# Mutations in a minibinder against an Arf-GAP GLD domain

The target was the GLD domain of Arf-GAP with GTPase, ANK repeat and PH domain-containing protein 1 from Xenopus laevis.

Target sequence: RSVPELKVGIVGNLASGKSALVHRYLTGTYVQEESPEGGRFKKEIVVDGQSYLLLIRDEGGPPEAQFAMWVDAVIFVFSLEDEISFQTVYHYYSRLANYRNTSEIPMVLVGTQDAISGSNPRVIDDSRARKLSNDLKRCTYYETCATYGLNVERVFQDVAQKIVATRKKQQLSIG

Starting binder sequence: MSERDRQLLAEFLEIYRFLAEQLRAGGDAALIRENQRGLLRTIRRRSREAYREARRRFREEAAQ

Predicted complex (target, then binder):
Amino acid sequence: RSVPELKVGIVGNLASGKSALVHRYLTGTYVQEESPEGGRFKKEIVVDGQSYLLLIRDEGGPPEAQFAMWVDAVIFVFSLEDEISFQTVYHYYSRLANYRNTSEIPMVLVGTQDAISGSNPRVIDDSRARKLSNDLKRCTYYETCATYGLNVERVFQDVAQKIVATRKKQQLSIG
Amino acid sequence: MSERDRQLLAEFLEIYRFLAEQLRAGGDAALIRENQRGLLRTIRRRSREAYREARRRFREEAAQ
């Protein structure tokens, strides 16, 4: 029969590296292009021995009502060398909070390493990233590198696991 | 300015305004101002043209 679906939204600005993160997860390769429009993608994933269809919505701008009501979980993405992308996570979180009770939505925070170089150094240190994670309901924080695949699969596996766990918890509460 | 520079400027201004709103709402002034300085350093590093345009716009607003 049909495979159960998990709906994940990816939010962050054009400099965040979110499109490269998604591309690496889907294909195992790195592309430096950003997609201003975003996109919708899917990939099969296994959680606790069960197959799911992971629906990935790379959102091309700030979260709006339709996006907020669609997602089961959200991945917030910023780039470790880019203050604008970092502050955008706070702004996009506040936008999401206008539509949903964010304590009920699994969230993951990602700091991307891909744009760090000698001429473009890291400006978001670990303490600042962990403070943002704490401000976002103590969501799990990963640093990723789409170029080398560092933590890319872990991010998507973790968010999928969180959705599954939330569904099981809701079933027990009702029942 | 390139299309990329225009996009960078628009994103910078949106977030700079968001921080200004947090300041008016009684947020931590020292932290918010430090974050605003970080935004300025970032746009200056990423594009001198976008940075100059942001400064020009601020000067025009201050002259009103």

Every structure and binding outcome described here was computed rather than measured.

## E to S at position 14

The starting design, the first reference for comparison, could not be placed confidently on the target, so binder E14 had no assignable contacts. Shortening it to serine was predicted to be damaging. The mutant's placement was also uncertain, leaving the result unexplained.

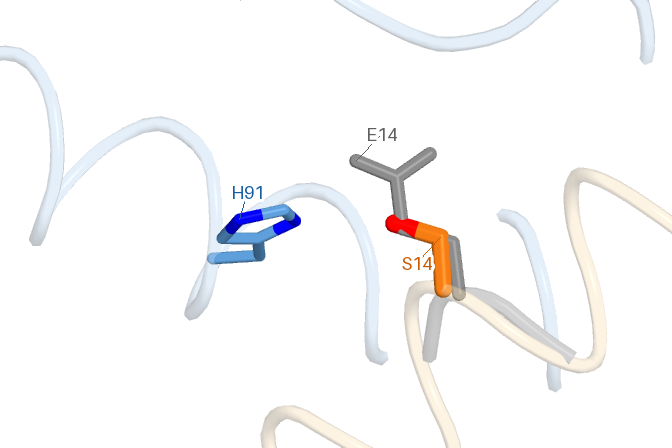
E to S at position 14 with target H91, showing the old side chain in gray, the new in orange and the target in blue. These views use one predicted model apiece and draw its polar contacts as dashes; some don't hold up in repeat predictions, and the text doesn't count them.

## R to H at position 46

Histidine replaced binder R46, a second-helix residue with no established partners. The mutation was predicted to be damaging and was dropped. Lost positive charge may have mattered, but no reliable complex supported that inference.

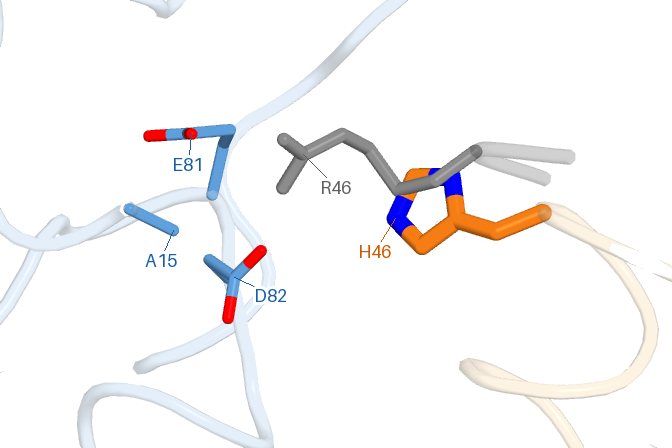
R to H at position 46, with target A15, E81 and D82.

## E to Y at position 11 and I to T at position 15

Binder E11 and I15, first-helix residues with undefined contacts, became an aromatic tyrosine and a small, polar threonine. Together they were predicted to be damaging. No dependable binding mode emerged, and neither mutation could be blamed alone.

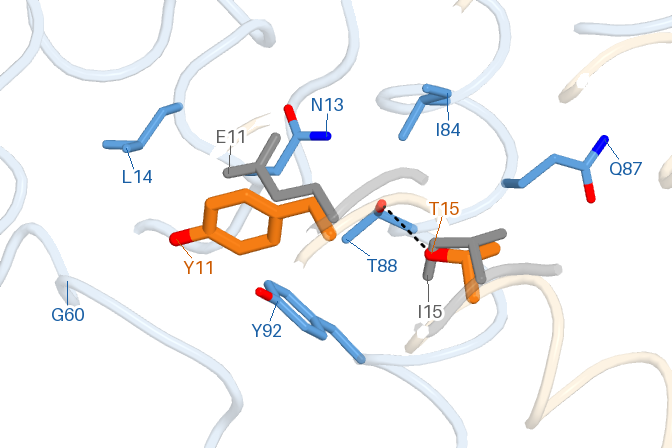
E to Y at position 11 and I to T at position 15, with target residues including N13, L14, I84, Q87 and T88.

## L to N at position 39

Polar asparagine replaced binder L39, a hydrophobic second-helix residue whose partners were unresolved. This mutation was predicted to be damaging. Removing nonpolar surface was a plausible cause, although the mutant's position on the target remained unclear.

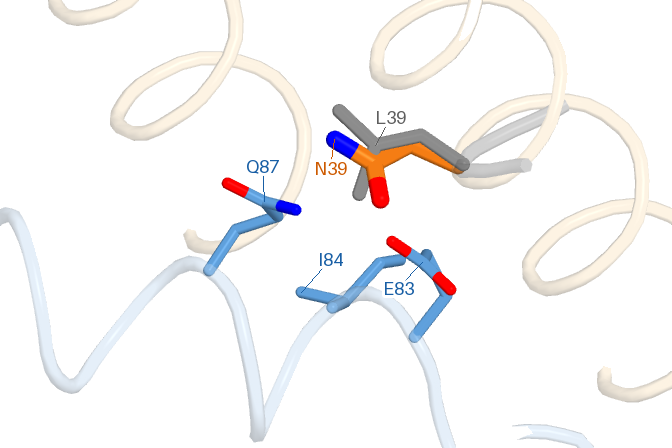
L to N at position 39, with target E83, I84 and Q87.

## R to Y at position 46

Binder R46, with no assignable contacts in the reference, became tyrosine. The exchange of a charged side chain for an aromatic one was predicted to be damaging. As with histidine, the model was too uncertain to show why.

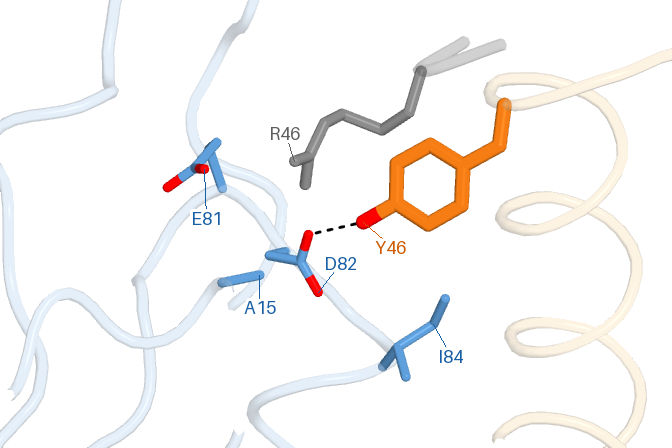
R to Y at position 46, with target A15, E81, D82 and I84.

## Q to H at position 7

Histidine replaced binder Q7, which lay early in the first helix without known partners. Predicted to be damaging, the mutation left the starting design as the reference. There were no trustworthy contacts to interpret.

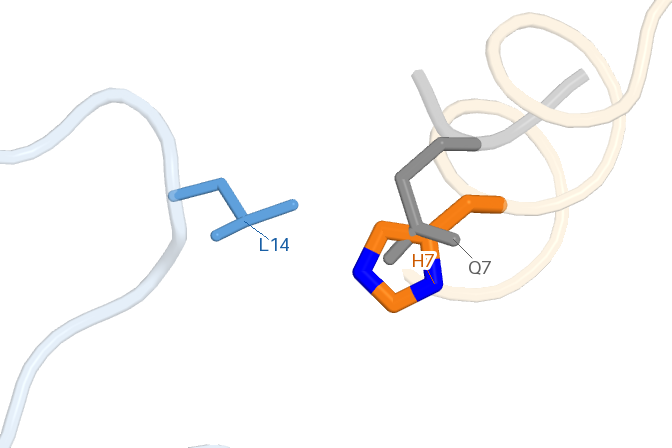
Q to H at position 7, with target L14.

## I to V at position 15 and L to N at position 19

Binder I15 and L19, first-helix residues with undefined contacts, became a smaller valine and a polar asparagine. The pair was predicted to be strongly advantageous, and this mutant became the reference.

The binder now had a well-defined placement, with V15 resting against target T88 and N19 hydrogen-bonding to target Q87. Reduced bulk may have let the helix settle, while the amide offered a bond that leucine could not make. Their separate contributions were unknown.

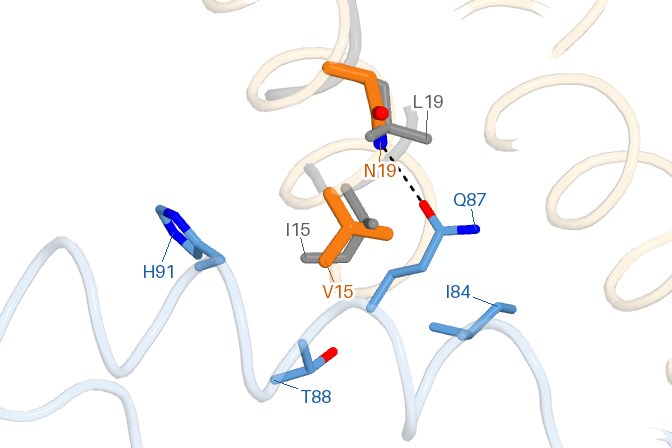
I to V at position 15 and L to N at position 19, with target I84, Q87, T88 and H91.

## E to H at position 11 and L to F at position 39

Binder E11 lay against target N13 and hydrogen-bonded to it and to the backbone of target L14, while binder L39 covered target E83, I84 and Q87. Substituting histidine and phenylalanine was predicted to be severely damaging, and the mutant was discarded. It no longer docked reliably. Either ring might have fitted poorly where a nonaromatic side chain had sat.

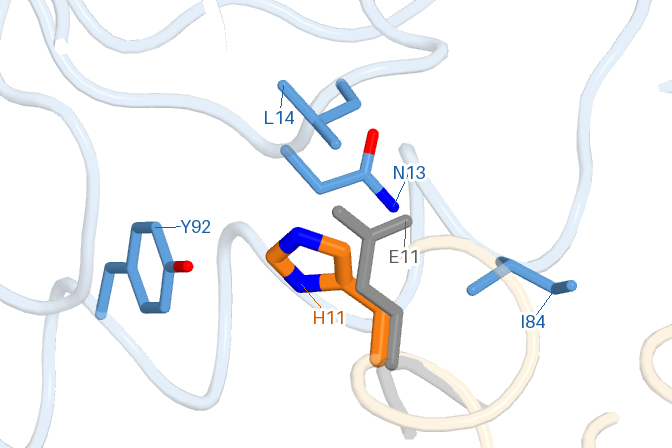
E to H at position 11, with target N13, L14, I84 and Y92.

## F to V at position 12 and E to W at position 14

Binder F12 touched target I84, and binder E14 lay against target H91, hydrogen-bonding to it and forming a salt bridge with target R95. Their replacement by valine and tryptophan was predicted to be damaging, so the reference stood.

V12 still reached target I84, and W14 spread across target P62, H91, Y92 and R95. Despite gains elsewhere, binder R4, Q7 and E11 each lost an interaction. The new packing apparently did not repay these losses and the missing glutamate bonds, though the smaller valine may also have contributed.

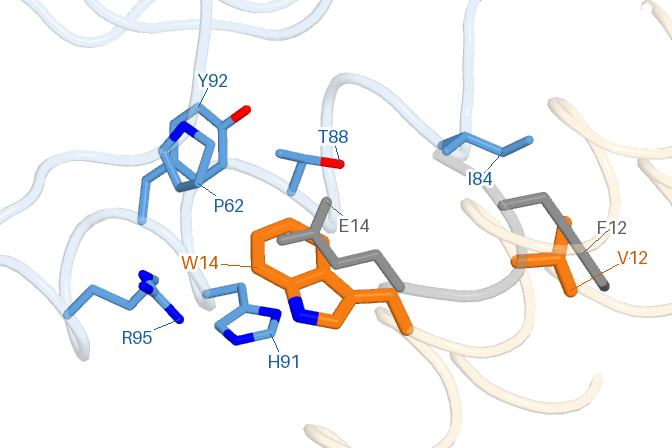
F to V at position 12 and E to W at position 14, with target P62, I84, T88, H91, Y92 and R95.

## L to E at position 31

Glutamate replaced binder L31, a second-helix residue that made no consistent contact with the target. The mutation was predicted to be slightly advantageous and entered the reference.

E31 only grazed target K131, but attraction between their opposite charges could explain a small benefit. Binder V15 also gained packing with target Q87, and binder T42 with target D82. Binder N35 now hydrogen-bonded to Q87 through its side chain instead of its backbone.

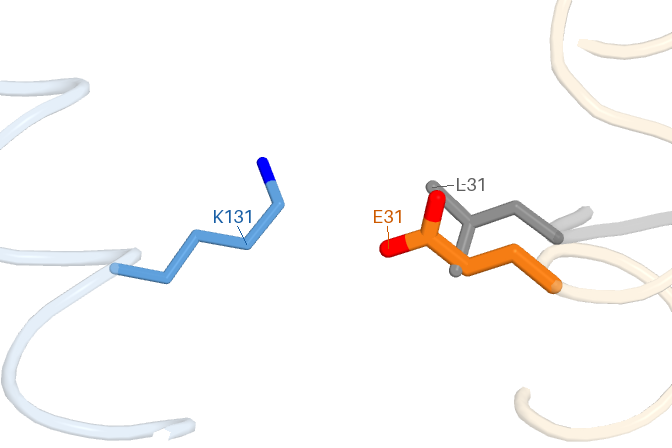
L to E at position 31, with target K131.

## R to Y at position 46, revisited

In this reference, binder R46 formed salt bridges with target E81 and D82 and leaned on D82. This time tyrosine was predicted to be tolerated, though it was not retained. Y46 packed against and hydrogen-bonded to target D82, perhaps offsetting the lost charge. The mutation's effect thus depended on the surrounding sequence.

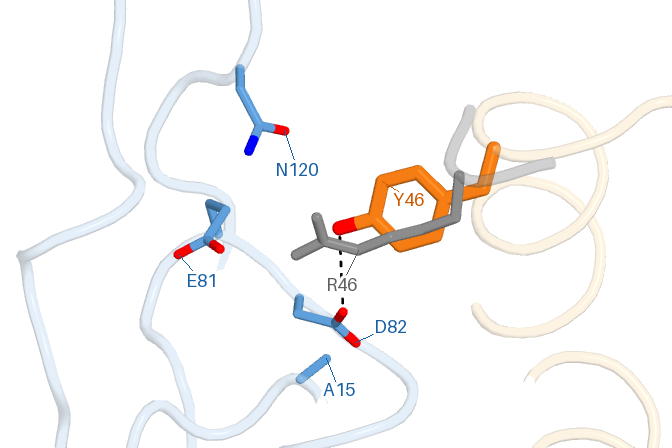
R to Y at position 46, with target A15, E81, D82 and N120.

## N to R at position 35

Binder N35, in the second helix, touched and hydrogen-bonded to target Q87. Arginine here was predicted to be neutral, leaving the reference unchanged. R35 still lay against Q87 and bonded to it through the binder backbone, which may have sufficed even though binder E11 and E14 lost hydrogen bonds.

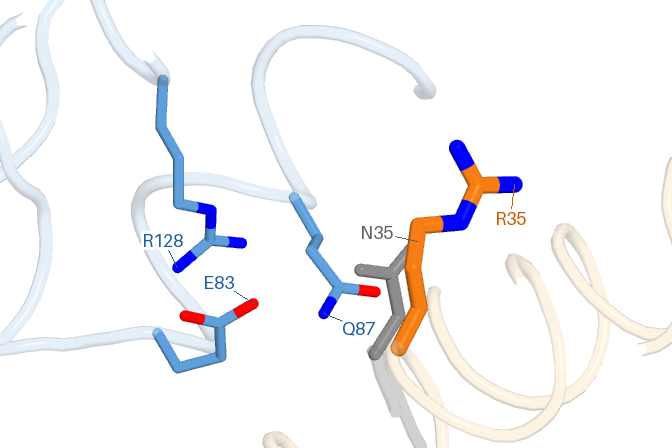
N to R at position 35, with target E83, Q87 and R128.

## F to R at position 18 and T to H at position 42

Binder F18 nestled against Y90, H91 and S94 on a target helix. Binder T42 touched target D82 and I84 and hydrogen-bonded to the E83 backbone. Introducing arginine and histidine, respectively, was predicted to be damaging, and neither was kept.

R18 touched and bonded to target H91 alone, while H42 contacted target D82, E83 and I84 and bonded to D82. Losing the broad aromatic contact was a likely cost, although the mutations were not separated.

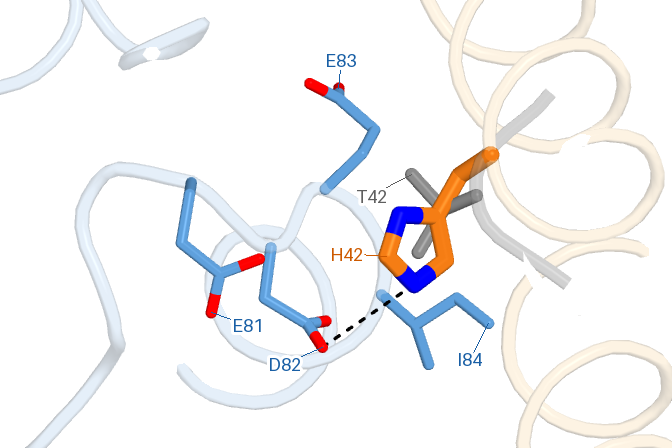
T to H at position 42, with target E81, D82, E83 and I84.

## E to S at position 11

Serine replaced binder E11, the hydrogen-bond partner of target N13 and the target L14 backbone. The mutation was predicted to be tolerated but was not carried forward. S11 merely brushed target N13 and I84, suggesting that the glutamate's bonds were dispensable.

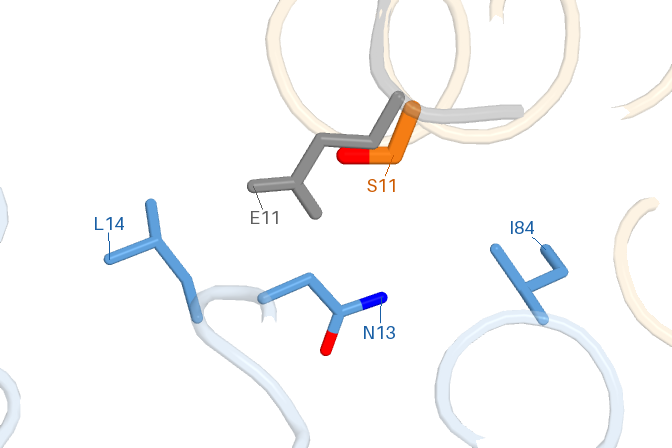
E to S at position 11, with target N13, L14 and I84.

## Q to I at position 7 and T to K at position 42

Binder Q7 scarcely reached target L14, while binder T42 engaged target D82, I84 and the E83 backbone. Changing them to isoleucine and lysine was predicted to be neutral, and the reference stayed.

I7 packed against target L14, and K42 formed a salt bridge with target E81 while still touching D82 and I84. These gains may have been balanced by lost interactions with target E34, H91 and the E83 backbone.

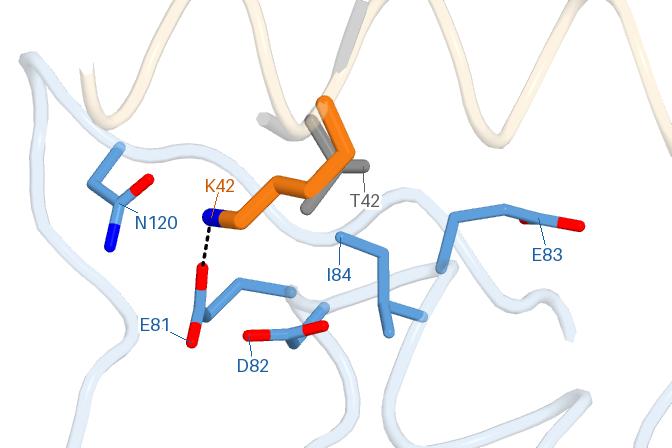
T to K at position 42, with target E81, D82, E83, I84 and N120.

## R to K at position 46

Lysine replaced binder R46, which paired with target E81 and D82 and rested on the latter. Predicted to be advantageous, the mutation was kept. K46 preserved both salt bridges, and neighboring binder R45 gained one with target E81. Lysine's compact charged tip may have left room for both residues to engage this acidic loop.

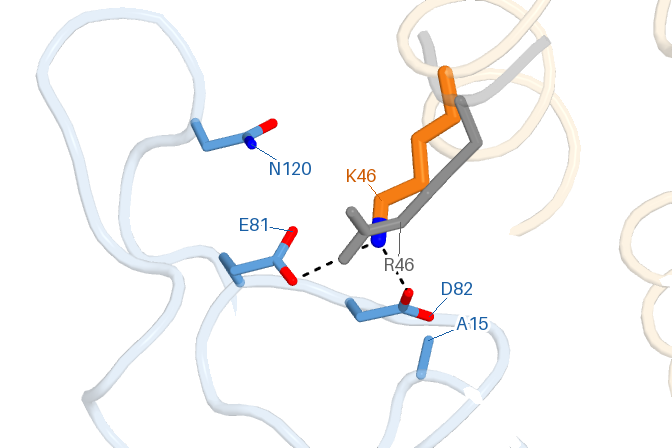
R to K at position 46, with target A15, E81, D82 and N120.

## The resulting design and the target's preferences

The best design combined I to V at position 15, L to N at position 19, L to E at position 31 and R to K at position 46. Together these were predicted to be highly advantageous relative to the start.

Final binder sequence: MSERDRQLLAEFLEVYRFNAEQLRAGGDAAEIRENQRGLLRTIRRKSREAYREARRRFREEAAQ

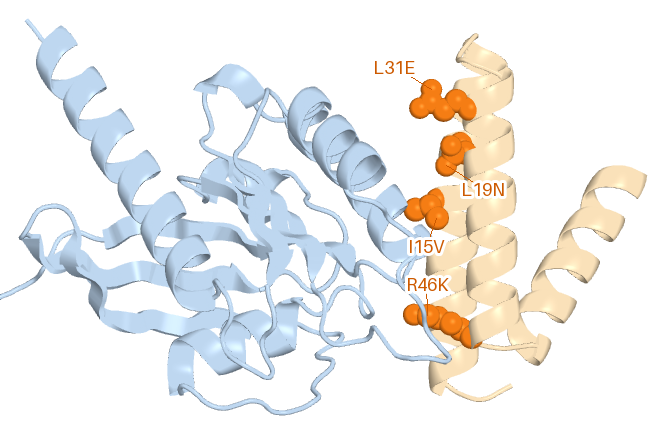
The final complex, with the target in pale blue, the binder in pale orange and side chains differing from the start as orange spheres.

The predictions favored a nonpolar center, with binder F12 and L39 against target I84, a compact V15 against target Q87 and T88, and aromatic F18 across target Y90, H91 and S94. Binder N19 and N35 supplied amide partners for target Q87, while binder E14 and T42 hydrogen-bonded to target H91 and the E83 backbone, respectively.

Around this center, the models favored complementary charges: binder R45 and K46 at the target's E81 and D82 loop and, more modestly, binder E31, which formed a salt bridge with target K131 in the final complex. Binder R4 paired with target E34, but several tolerated mutants lacked that bridge.

Binder positions 7, 11, 35 and 42 allowed some variation. The predictions argued against keeping I15 and L19 together, or placing asparagine at 39. Rings at 11, 14 or 39 and arginine at 18 also appeared unfavorable, although each was tested only alongside another mutation.